Fitting a helical minibinder to a DUF2508 family protein

This site asks a binder to handle charge and grease together. Its helices are rich in arginine and also carry lysine and glutamate, with leucines and aromatic rings lying among them. A partner has to cover those nonpolar surfaces while leaving the charged groups either paired or in water. The target is a DUF2508 family protein from an unclassified Acutalibacter, possibly just one domain of it. All structures and outcomes here are computed predictions of the interface, not measurements.

Target sequence: MTDSQIYQNYQAAFDYRAMAREAAREREILQGRLRARKREGPKSPDKEQVWLQENRILYSMYLEQRANEIAFSRRAGWREKRGAI

Starting binder: MMSLKELQETYQQILNVLQYLKKKKEEDDDDDDEDDEELEEEIDIATDFASIYRDRLYYYQLFS

In silico complex, binder last:
Amino acid sequence: MTDSQIYQNYQAAFDYRAMAREAAREREILQGRLRARKREGPKSPDKEQVWLQENRILYSMYLEQRANEIAFSRRAGWREKRGAI
Amino acid sequence: MMSLKELQETYQQILNVLQYLKKKKEEDDDDDDEDDEELEEEIDIATDFASIYRDRLYYYQLFS
């Protein structure tokens, strides 16, 4: 592996670490929103179906950010490993 | 609004997440200084929401 390729791998790893940190920040925000919705519950029995649907959507967004955080962290680690050698 | 199928899919998705998180917690027992609190929070959220959809699914079964 050339010196240029080693440098490019470290640059890519830095970028992936930044993307993972941003996904983690978004995940933390979504965690707070999920807890608030659980604590409040539906406003009335006839609004429960809307509340369940909104919870499902918000939880899916939370899972997406968690998956992004994991994926970017793995990509960063892969690049750091290649760059170190 | 939410159909029986949508409730089942949502419940199963959350159960799969719970299973993954519990396995992750068992695997990470050796390094417990940074991720355990966040992992516990994720498990708590998943547990709370799984119970919400499980209770709705039981309601559908009572009227079958």

The binder has 64 residues and uses two helices. The first lies against target R56, Y59 and L63. The second runs from target R27 and R66, across L34 and K38, to E48 and L52. Each step changes the running best, initially this starting design, and is compared with it.

We begin with M2->V and E42->S, which are predicted to impair binding. Binder M2, in the N-terminal loop, packs against target L52 and Q53 and makes a backbone hydrogen bond to Q49. Binder E42, in the second helix, forms a salt bridge with target R66. Valine is shorter and serine uncharged, so either could cost something, but the variant has no reliable pose to inspect.

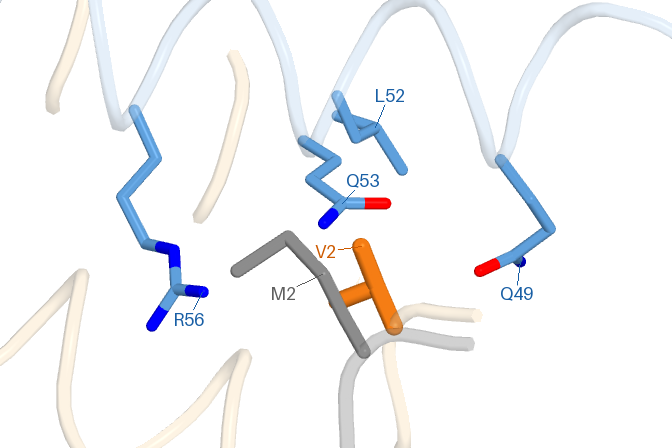
M2->V near target Q49, L52, Q53 and R56, with the old side chain gray, the new one orange and target residues blue. In every panel, a dashed line is a polar contact in that particular model; the text follows the consensus of the predictions, so the two can differ.

With M2->F and E6->K, predicted affinity decreases sharply. A rigid ring replaces the flexible methionine, and binder E6, which only grazes target R56 from the first helix, reverses its charge. Poor fit or repulsion from that arginine are possible reasons, though the model cannot place this binder with confidence.

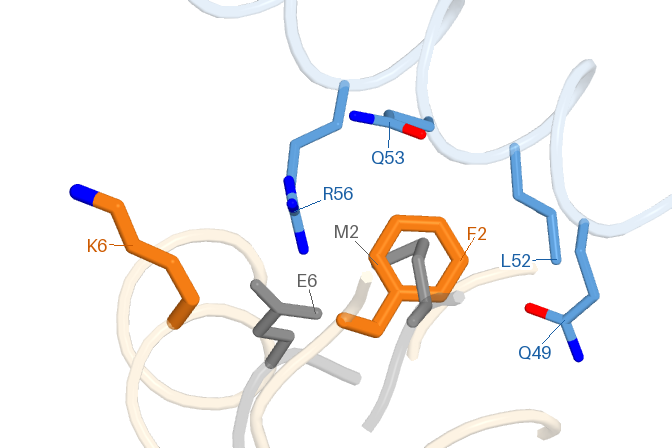
M2->F and E6->K near target Q49, L52, Q53 and R56.

The pair E42->D and F49->G scores below the running best. Binder F49, in the second helix, rests on target L34, K38 and N55. Glycine deletes that ring and tends to loosen helices, while aspartate has less reach toward target R66. The pose is uncertain, so both explanations are conjecture.

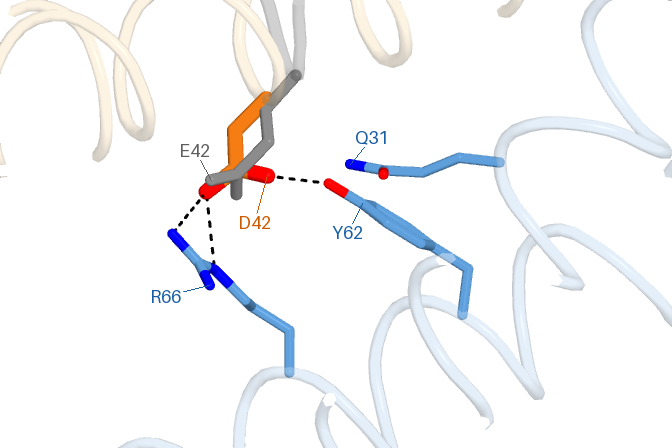
E42->D beside target Q31, Y62 and R66.

Next, M2->S with Y53->W is predicted to destabilize the complex greatly. Binder Y53, also in the second helix, packs on target L52 and hydrogen bonds to the backbone of target L52 and R56. Tryptophan lacks its hydroxyl, and serine offers little of methionine's packing surface. No dependable arrangement emerges to show which matters.

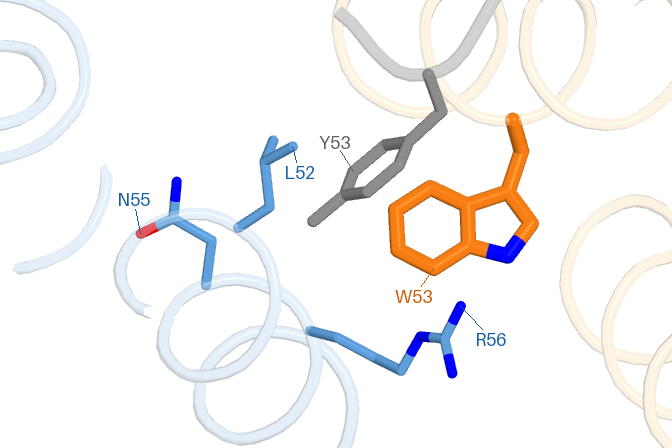
Y53->W beside target L52, N55 and R56.

After E42->N and D48->A, the design is less likely to bind, by the model. Binder D48 sits against target K38, so both changes strip an acid from beside a basic target residue. Lost attraction is a reasonable guess, but the docking is again unresolved.

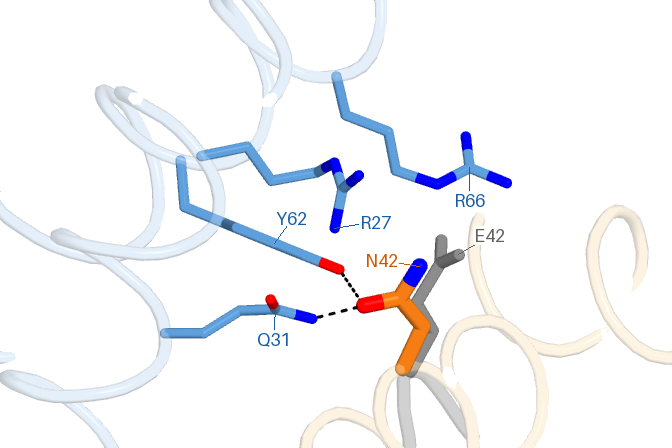
E42->N among target R27, Q31, Y62 and R66.

Combining E38->V and D48->L brings a large decrease in predicted affinity. Binder E38, early in the second helix, gives up the charge that pairs with target R27, and a leucine replaces the acid beside target K38. Without a trustworthy pose, this step cannot apportion the loss.

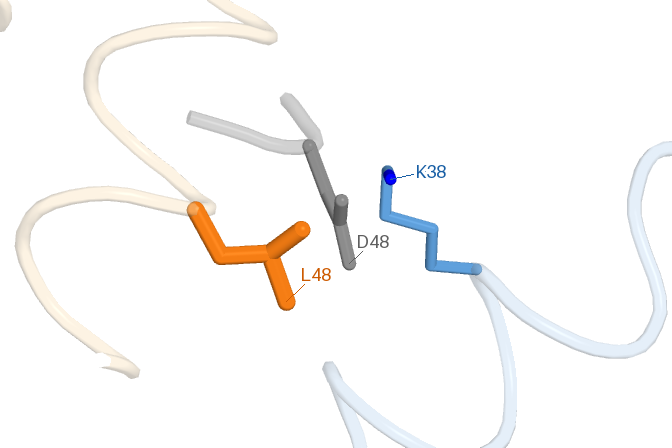
D48->L next to target K38.

E38->D together with Y53->K scores far below the running best. The acid facing target R27 gets shorter, and the tyrosine on target L52 becomes a cation near target R56. Losing the ring and its backbone hydrogen bonds could be costly, although the variant's placement is too doubtful to check.

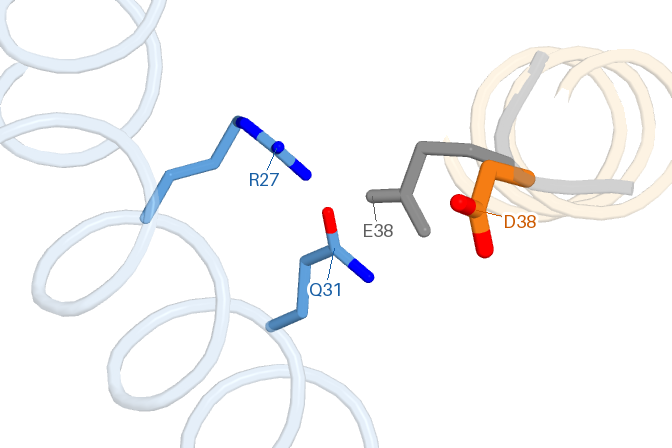
E38->D near target R27 and Q31, with the variant laid onto the earlier design's pose.

The changes D35->Y and I45->L are predicted to stabilize the complex greatly, and both are carried forward. Binder position 35, in the loop between the helices, has no lasting target contact as either residue. At position 45 in the second helix, isoleucine packs only on target Q31, whereas leucine also reaches L34, Y59 and Y62. Leucine branches farther from the backbone and favors helices, so it probably fits this largely nonpolar patch better. The gain comes even though binder E41 loses its salt bridge to target R35 and binder K24 approaches the like charge of target R66.

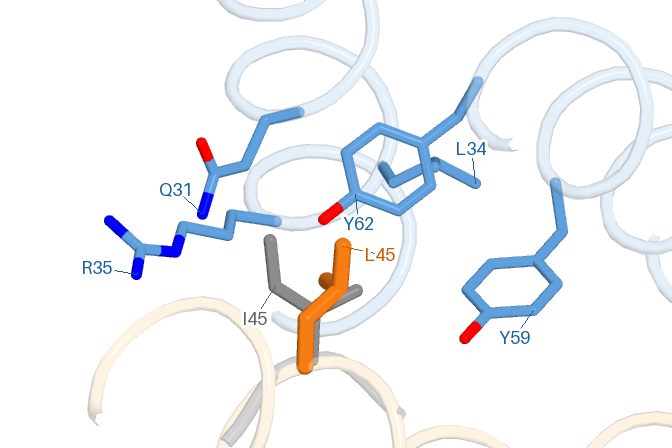
I45->L among target Q31, L34, R35, Y59 and Y62.

Making M1->L and L45->I is predicted to impair binding severely. The binder's first residue packs on target Q49 either way. Isoleucine at 45 holds target Q31 and Y59 but lets go of L34 and Y62, and the returning salt bridge from binder E41 to target R35 does not compensate. This near reversal, with Y35 still present, points strongly to leucine as the source of the previous gain.

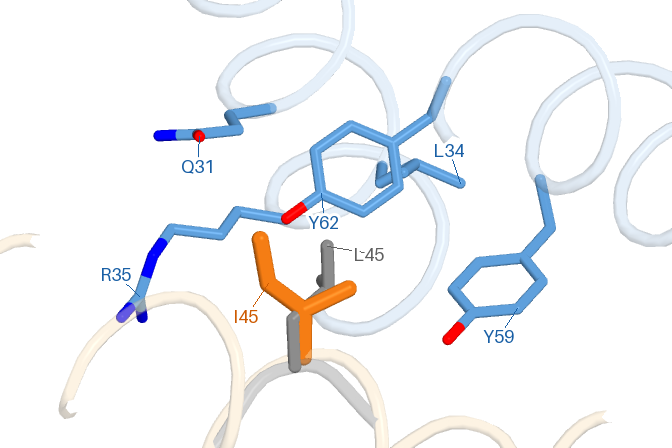
L45->I among target Q31, L34, R35, Y59 and Y62.

With L21->I and E38->S, predicted affinity decreases. Isoleucine in the binder's first helix packs on target R66, which leucine only brushed. Binder E38 had packed and paired with target R27 while lying near the like charge of target E69, and serine makes no steady contact at all. Leaving R27 uncovered may outweigh the relief from repulsion.

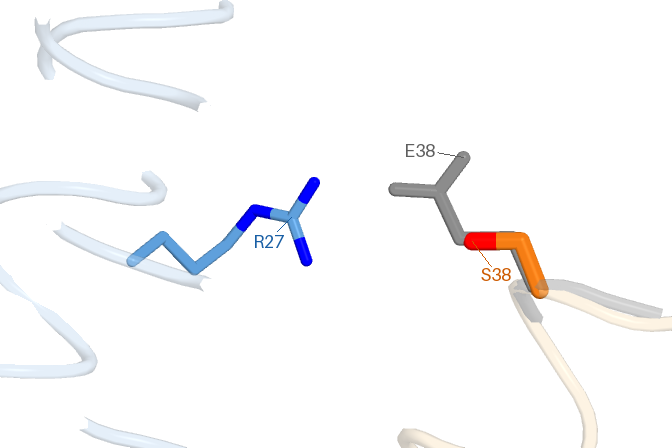
E38->S next to target R27.

E41->I plus R56->H scores about level with the running best, which stays in place. In the binder's second helix, isoleucine packs on target Q31 and R35, which E41 scarcely reached. Binder R56 had a salt bridge to target E48. Histidine substitutes a hydrogen bond and preserves the packing on target E48 and L52. Both changes may be neutral, or they may offset each other.

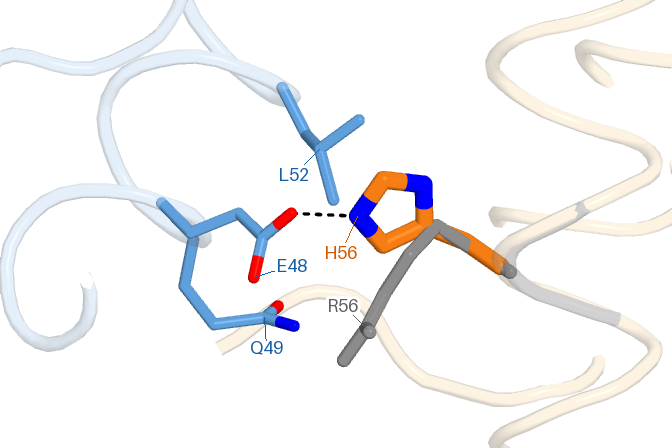
Binder R56->H beside target E48, Q49 and L52.

Introducing E38->R and Y53->S makes the design much less likely to bind, by the model. The new arginine finds a salt bridge with target E28 but sits close to the positive R27. Serine loses the tyrosine's backbone hydrogen bonds and hardly reaches target L52, while binder I14 comes off target Y59. Both repulsion and lost packing plausibly contribute.

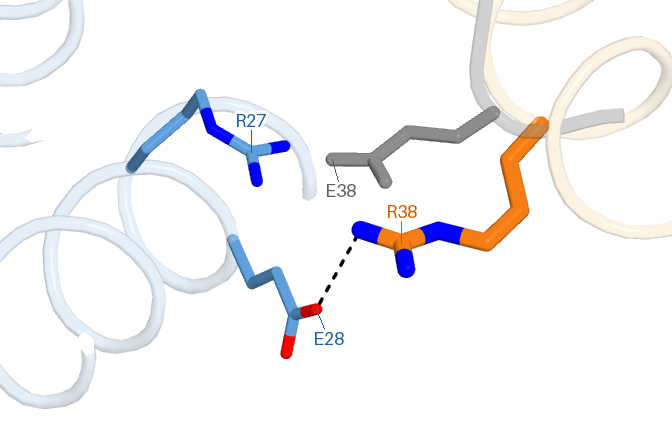
E38->R beside target R27 and E28.

The combination of E42->T and R56->K is predicted to destabilize the complex substantially. Threonine hydrogen bonds to target Y59, Y62 and R66 but cannot form the salt bridge with R66. Lysine retains the arginine's contacts with target E48 and L52. Elsewhere, binder I14 leaves target Y59 and binder F49 leaves target K38. The new hydrogen bonds apparently do not repay the lost charge pair and packing.

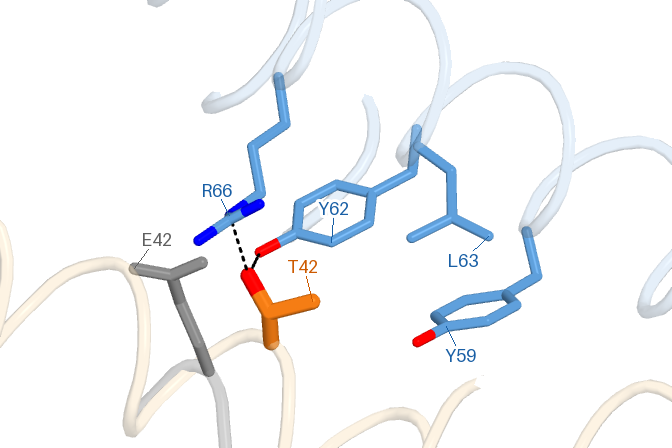
E42->T among target Y59, Y62, L63 and R66.

For Y20->I with K24->F, both in the first helix, predicted affinity decreases steeply. Binder position 20 trades a glancing contact with target R66 for one with I70. Phenylalanine packs on target I70 and removes the positive charge near R66, which sounds attractive. However, binder L45 loses target Y59 and Y62, so the local gain may come at the expense of the central packing.

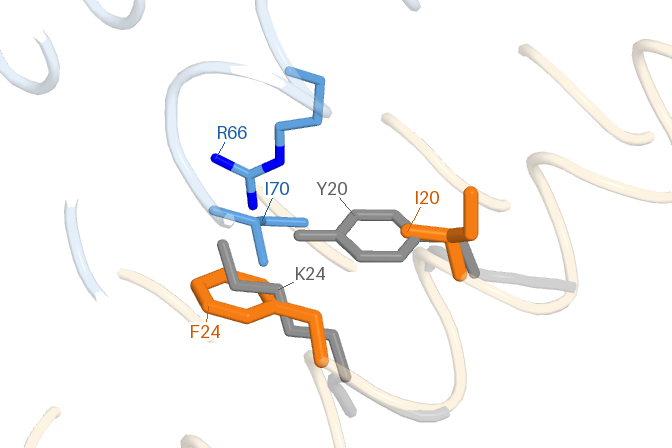
K24->F and Y20->I near target R66 and I70, with the old binder laid onto the new pose.

F49->R and R56->Q together score far below the running best. A cation replaces the ring lying on target L34 and K38, where it could repel the lysine, and glutamine cannot form a salt bridge with target E48. The model settles on no convincing pose, so these remain inferences from the old contacts.

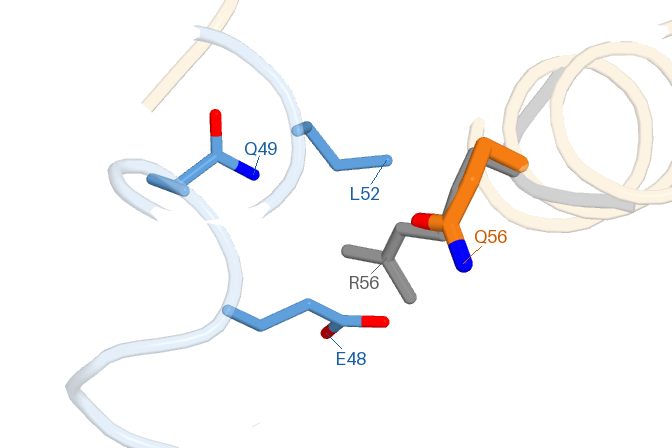
Binder R56->Q near target E48, Q49 and L52, with the variant laid onto the earlier design's pose.

Then V17->Q with E38->V is predicted to improve binding, and this becomes the running best. Glutamine in the binder's first helix packs on target L63, as valine did. V38 gives up the salt bridge to target R27, but escapes the repulsion from target E69 and packs on both R27 and R66. Arginine has a hydrocarbon stem that valine can cover and serine largely cannot, which may explain the difference, though Q17 could share the credit. The earlier loss with E38->V may therefore reflect its partner D48->L, or the absence of L45.

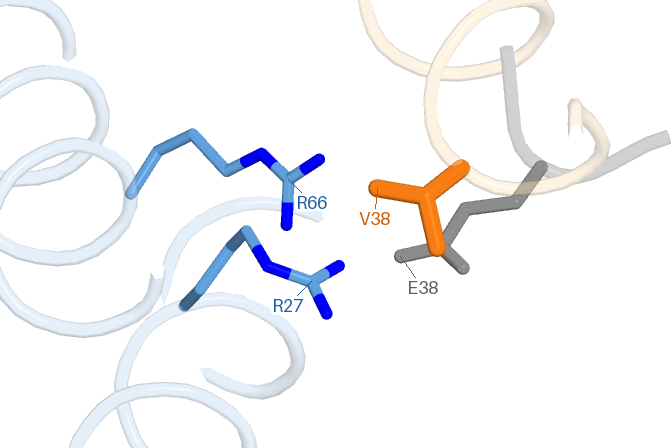
E38->V beside target R27 and R66.

Applying E42->W and R56->A is predicted to impair binding. Tryptophan packs on target R27 and R66, but the salt bridge to R66 disappears and binder V38 loses touch with R27. Alanine keeps contact with target L52 and loses E48. The added bulk seems insufficient to replace the charge pairs.

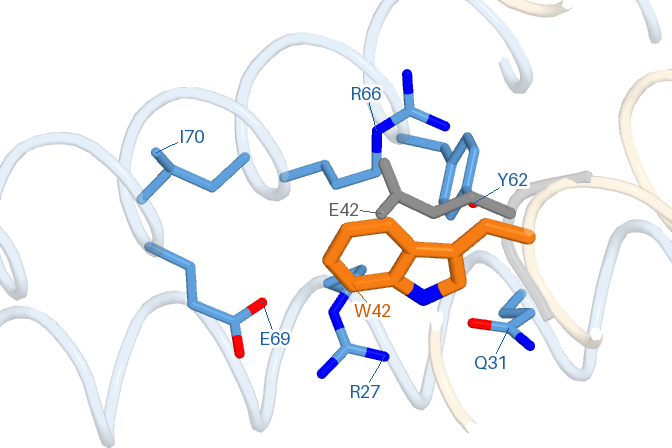
E42->W among target R27, Q31, Y62, R66, E69 and I70.

The best design overall carries V17->Q, D35->Y, E38->V and I45->L. It scores far above the start, and its interface is modelled with confidence.

Final binder: MMSLKELQETYQQILNQLQYLKKKKEEDDDDDDEYDEVLEEEIDLATDFASIYRDRLYYYQLFS

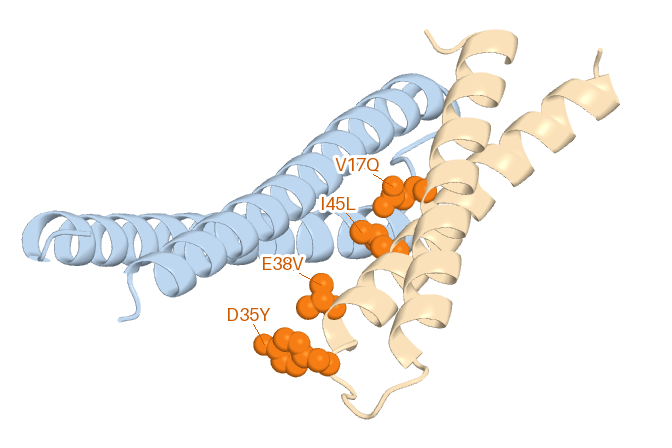
The whole final complex, with the target pale blue, the binder pale orange and side chains that differ from the start as orange spheres.

Above all, the predictions favor leucine at binder position 45, packed among target Q31, L34, Y59 and Y62. Around it they favor keeping F49 on target L34 and K38, Y53 with its ring on target L52 and its hydrogen bonds to the target backbone, and the flexible M2 against target L52 and Q53. Binder I14 on target Y59 and I52 on target K38 and W51 complete this packing, though neither was varied.

The preferred charges are E42 against target R66 and D48 against target K38, with which it forms a salt bridge in the final model. Binder position 56 appears to want a partner for target E48, either arginine or perhaps histidine. Position 38 can do without its acid when valine covers the nearby arginines. The predictions argue against isoleucine at 45, small or positive residues at 38, 49 and 53, and peripheral changes that pull L45 off the target's tyrosines. Since every change came paired with another, these preferences are inferred, and the one at position 45 is the best supported.